Redesigning a minibinder against a CinA C-terminal domain-containing protein

The target is a CinA C-terminal domain-containing protein from Pseudomonadota.

Target sequence: MTDSLDALADQLGQLLSARGQRVTCAESCTGGGVAEAITRVAGSSGWFDCGFVTYANSAKAQVLGVDSASLAQHGAVSETVVREMAVGARARAGADWAVATSGIAGPGGGTSDKPVGTVWIGVAGPDDHTGAWCFHFAGNRSGVRKAATEQALALLIQQITV

Starting binder: GISVRFIELKGGYVLAIAQSSEGGSSIVALPLPVSENSKDWRRVLEERIRQLEKILEESKSPRTRRNIRNQIRLLKRIYEEAEKRYSQ

Nothing here is measured in a lab: both the structures and the verdict on each substitution come from computer prediction.

The first round tries A29P, in the binder's third strand, and predicted affinity rises. The alanine only grazes the target's S4, whereas proline rests against it. The ring may fill the space better or stiffen the backbone, apparently enough to outweigh a lost hydrogen bond between the binder's R5 and the backbone of the target's Q158. A29P is carried forward.

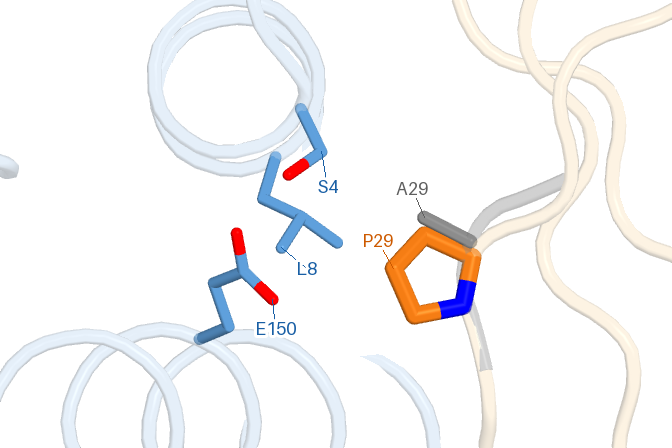
A29P beside the target's S4, L8 and E150, with the old side chain gray, the new one orange and target residues blue. These views use one predicted model apiece and draw its polar contacts as dashes; the description keeps to bonds found in a majority of the models.

Q19E, in the second strand, is predicted to be tolerated. Glutamate has nearly the shape of glutamine and keeps the hydrogen bond to the target's Q158, while the binder's R5 regains its bond to that residue's backbone. The added charge brings no evident benefit, so Q19 stays.

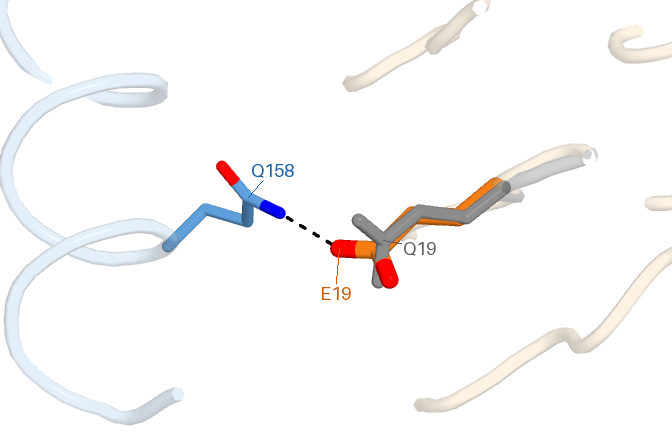
Q19E next to the target's Q158.

In the second helix, R63H leaves the ranking about where it was. The arginine forms a salt bridge with the target's D113 in the starting design, but has no stable partner in the best design so far. Histidine finds none either, and is not adopted.

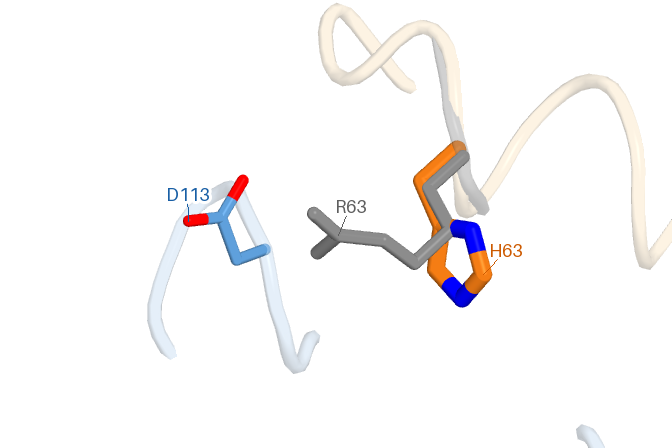
R63H shown with the target's D113.

With L52A, in the first helix, predicted affinity falls. Leucine lies against the target's H136, and the much shorter alanine loses that contact. The binder's T64 now meets H136, but its Q71 comes away from the target's F135. The histidine ring seems to need a substantial nonpolar neighbor here, and L52 remains.

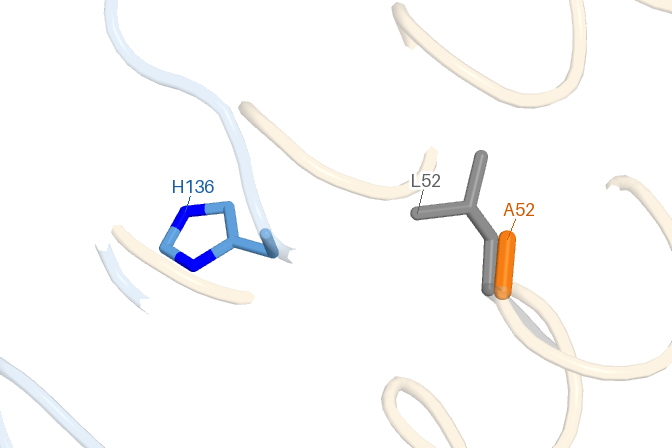
L52A and the target's H136.

Back in the second helix, R63T is predicted to be harmless. Threonine, like arginine and histidine, makes no lasting contact with the target. That such different side chains rank alike suggests the position contributes little in this pose. The design is left unchanged.

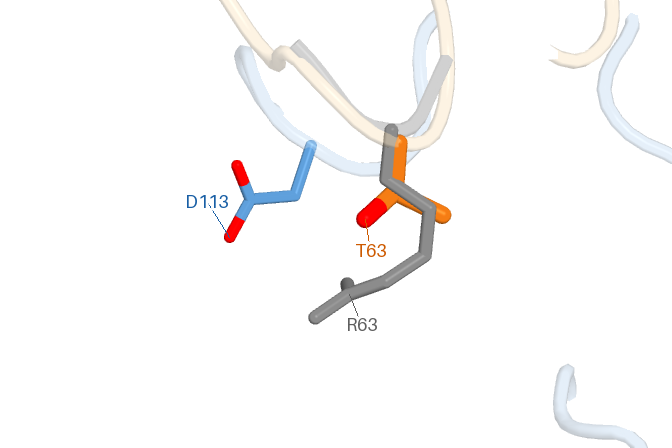
R63T shown with the target's D113.

S61R, in the loop leading into that helix, ranks worse. Serine hydrogen-bonds to the target's D113, while arginine leans on the same residue and forms a salt bridge. That looks like a good trade, so the contacts do not explain the result. Perhaps the loop accommodates a small residue more easily. S61 is retained.

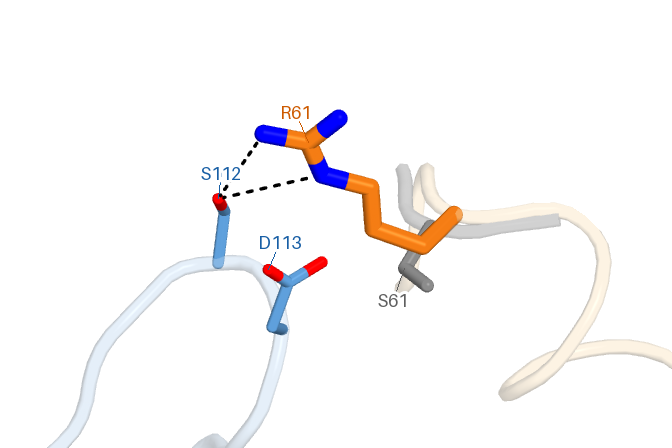
S61R near the target's S112 and D113.

The next round puts I7F in the first strand, and it is predicted to be damaging. Isoleucine only brushes the target's Q11, I157 and T161. Phenylalanine presses more fully against Q11 and I157, but the binder's R5 loses its hydrogen bond to the target's T161. The rigid ring may gain its contacts at a neighbor's expense, and it is dropped.

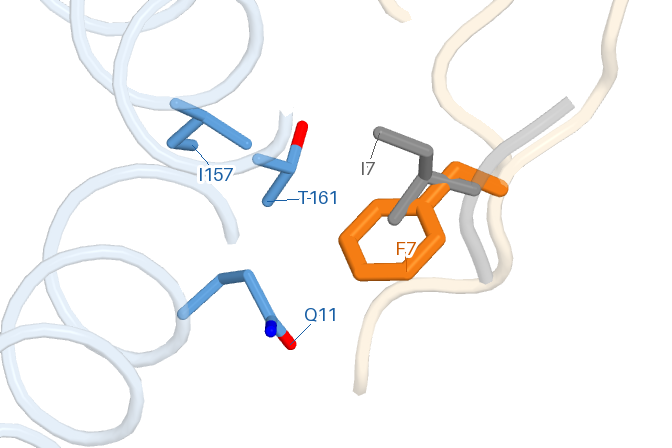
I7F among the target's Q11, I157 and T161.

At the same position, I7M makes little difference to predicted affinity. Methionine settles against the target's I157 and T161, while the binder's L15 loses touch with the target's A154. A flexible chain seems easier to fit here than an aromatic ring, but with no net gain, isoleucine stays.

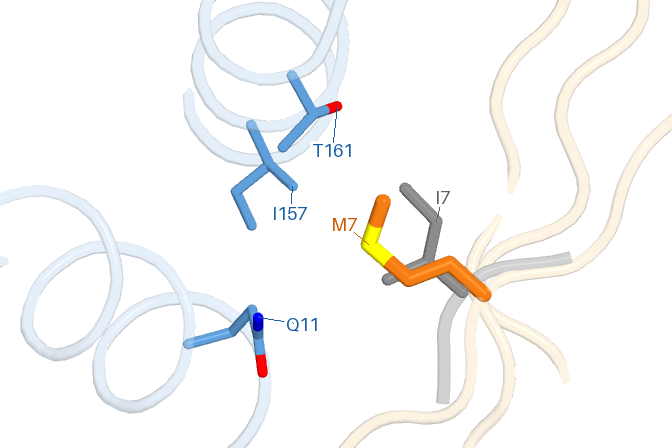
I7M among the target's Q11, I157 and T161.

Further along the first strand, L9Y is predicted to be very harmful. Tyrosine covers the same target residues as leucine, A7, L8 and Q11, but the binder's Y13 loses contact with the target's D3 and A7. A plausible reading is that the larger side chain pries the neighboring strand away from this target helix. The substitution is discarded.

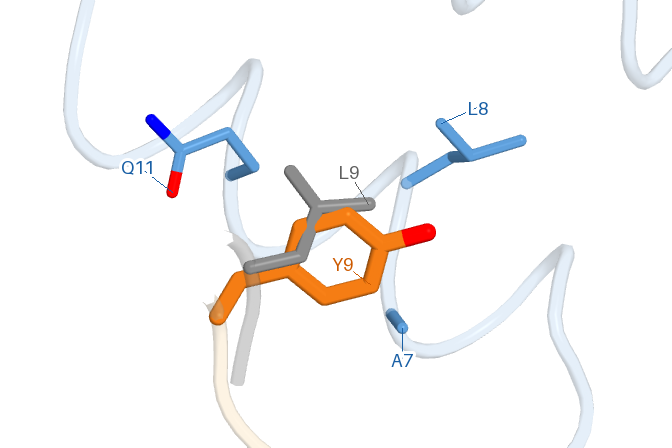
L9Y against the target's A7, L8 and Q11.

L9F, the same ring without the hydroxyl, ranks worse than the best design so far. It too touches the target's A7, L8 and Q11, and the changes lie elsewhere. The binder's R5 and Q19 lose their hydrogen bonds to the target's T161 and Q158, its P29 moves from the target's S4 to L8, and its S25 gains a hydrogen bond to the target's W133. Both aromatics appear to unsettle the wider interface, so leucine is kept.

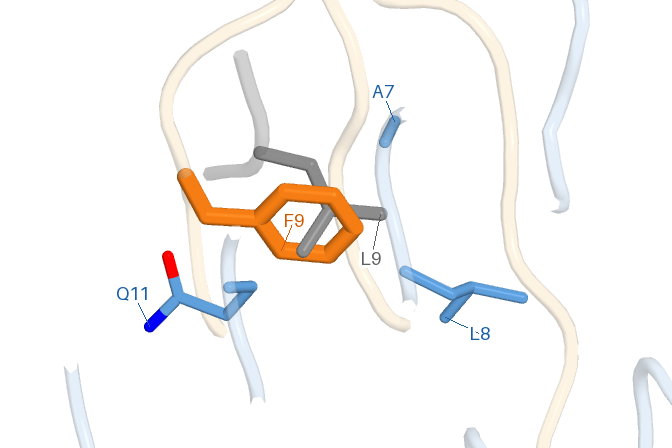
L9F against the target's A7, L8 and Q11.

Q19R, in the second strand, lowers predicted affinity. The hydrogen bond to the target's Q158 disappears, and arginine merely skims Q158 and V162. Glutamine and glutamate share a length and can both accept a hydrogen bond, whereas arginine is longer and its side chain is a donor, which may explain the difference. Q19 stays.

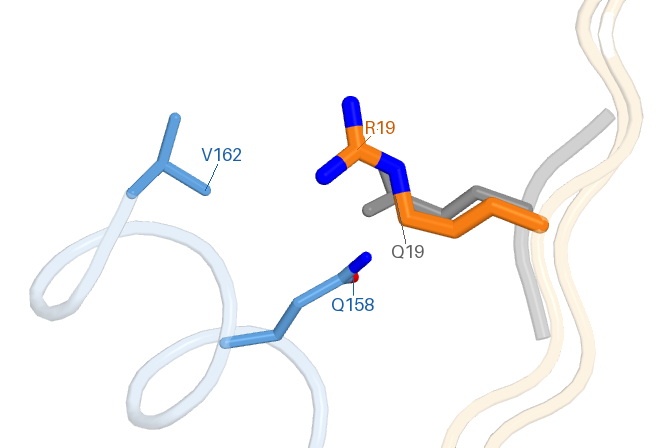
Q19R near the target's Q158 and V162.

With S25D, in the loop before the third strand, predicted affinity rises sharply. The residue's own contacts do not explain this: serine lightly touches the target's W133 and F135, and aspartate only grazes W133. The pose, however, changes. The binder's I27 gives up the target's A154 and a backbone hydrogen bond to Q151, and gains the target's W133. The binder's P29 leaves the target's S4 and takes over the contacts that I27 gave up, while the binder's K10 gains the target's T2 and A7. The third strand seems to slide along the target, and the benefit may come from that new seating. S25D joins A29P in the best design so far.

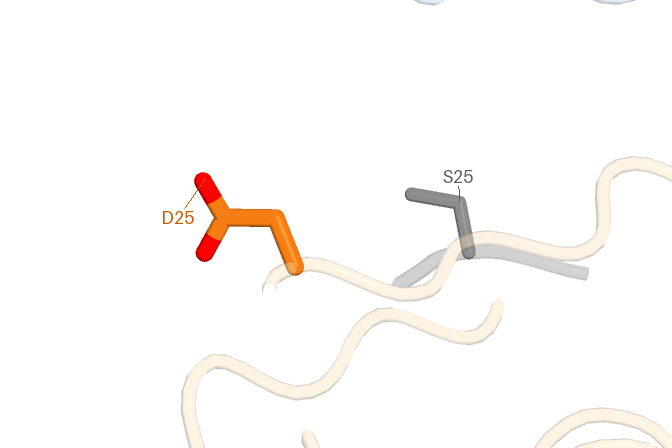
S25D with the old binder laid onto the new pose and no target residue near enough to draw.

D25Q, at that same loop position, ranks worse. Glutamine makes fuller contact with the target's W133, but the binder's I27 returns to the target's Q151 and A154. The binder's K10 trades its packing against the target's T2, A7 and D10 for a salt bridge to D10. This resembles the earlier arrangement, suggesting that aspartate favors the new pose in a way serine and glutamine do not. D25 is retained.

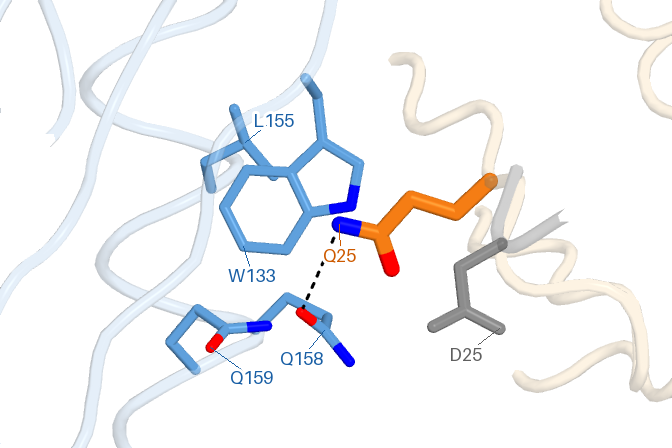
D25Q with the old binder laid onto the new pose, showing the target's W133, L155, Q158 and Q159.

In the third strand, I27L is predicted to be tolerated. Leucine sits against the target's W133, L155 and Q158 just as isoleucine does, as might be expected of equally sized nonpolar side chains. Changes elsewhere seem to balance: for example, the binder's I7 gains the target's T161 while its L15 loses the target's L8. Isoleucine stays.

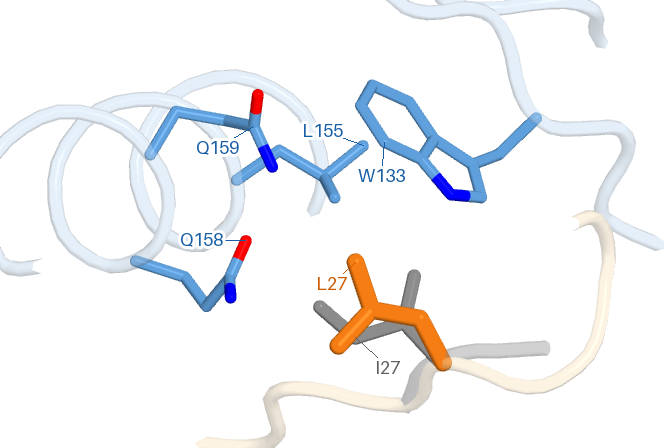
I27L beside the target's W133, L155, Q158 and Q159.

K10I, in the first strand, sends predicted affinity steeply down. Lysine lies along the target's T2, D6, A7 and D10, an acidic patch suited to a long, positively charged side chain. The variant cannot be placed reliably on the target, so its contacts are unknown. Losing the charge and adding a branch near the backbone are both possible causes. K10 is kept.

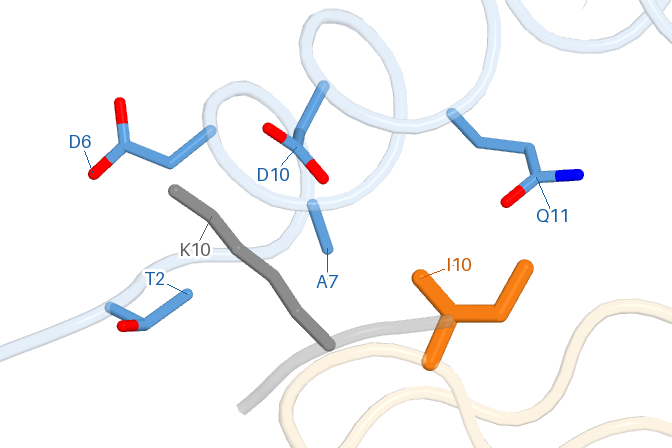
K10I laid onto the earlier design's pose, with the target's T2, D6, A7, D10 and Q11.

Earlier in that strand, R5L is predicted to be harmless. Arginine's hydrogen bond to the target's T161 goes and leucine finds no regular partner, but the binder's I7 closes in on T161. The bond may be dispensable, or the new packing may compensate. The substitution is not carried forward.

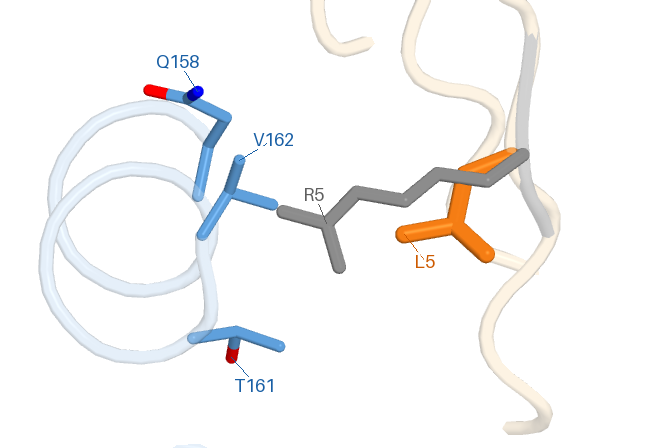
R5L shown with the target's Q158, T161 and V162.

S59T, in the loop between the helices, ranks about level with the best design so far. Serine has no consistent contact, and threonine just reaches the target's S112 and P115. The binder's I55 picks up the target's F137 and A138, and its I7 picks up the target's T161, without any evident payoff. Serine stays.

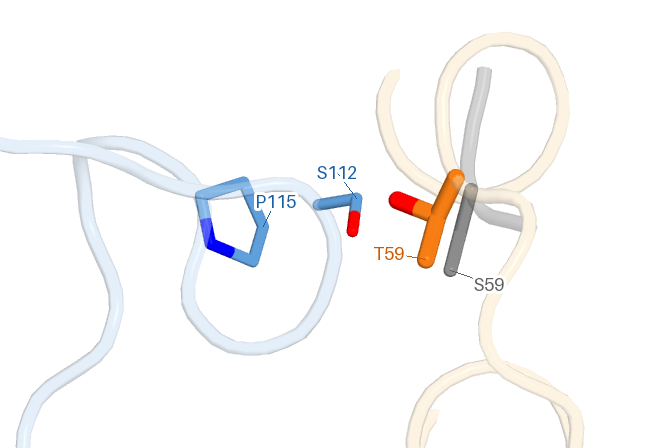
S59T near the target's S112 and P115.

The best design overall is A29P/S25D. It ranks far better than the starting binder, and its interface is predicted with confidence.

Final binder: GISVRFIELKGGYVLAIAQSSEGGDSIVPLPLPVSENSKDWRRVLEERIRQLEKILEESKSPRTRRNIRNQIRLLKRIYEEAEKRYSQ

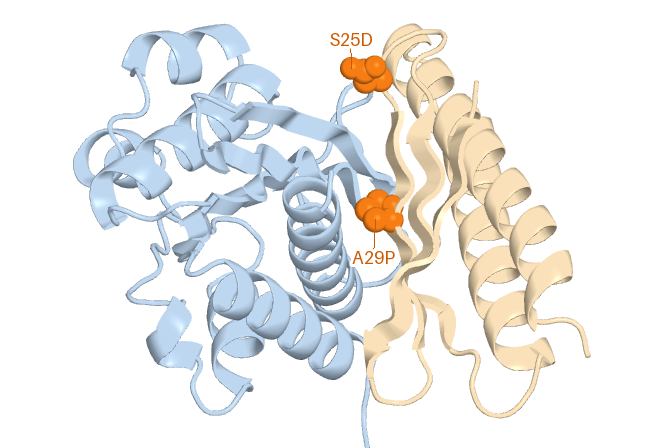
The whole final complex, with the target pale blue, the binder pale orange and the A29P/S25D side chains as orange spheres.

The predictions favor a binder that lays medium-sized nonpolar side chains across the target's helices. The binder's L9 covers the target's A7, L8 and Q11, its L15 meets L8, A154 and I157, and its I27, for which leucine also serves, meets W133, L155 and Q158. Proline is favored over alanine at binder position 29, and ends up against the target's F135, A154 and L155. With that proline present, aspartate is favored at position 25, apparently for its effect on the pose.

Around this core, the predictions favor lysine at binder position 10 beside the target's D6 and D10, glutamine or glutamate at 19 to bond with the target's Q158, and leucine at 52 against the target's H136. The binder's Y13 rests on the target's first helix, and its N67 and Q71 bond to the backbone of the target's C134, though no round tests them. Binder positions 5, 59 and 63 accept the substitutions tried.

On the binder, the predictions disfavor aromatic rings at 7 and 9, isoleucine at 10, arginine at 19 or 61, and trimming 52 to alanine. A side chain that touches more of this target can still rank worse, so each substitution is best judged by what happens across the whole interface.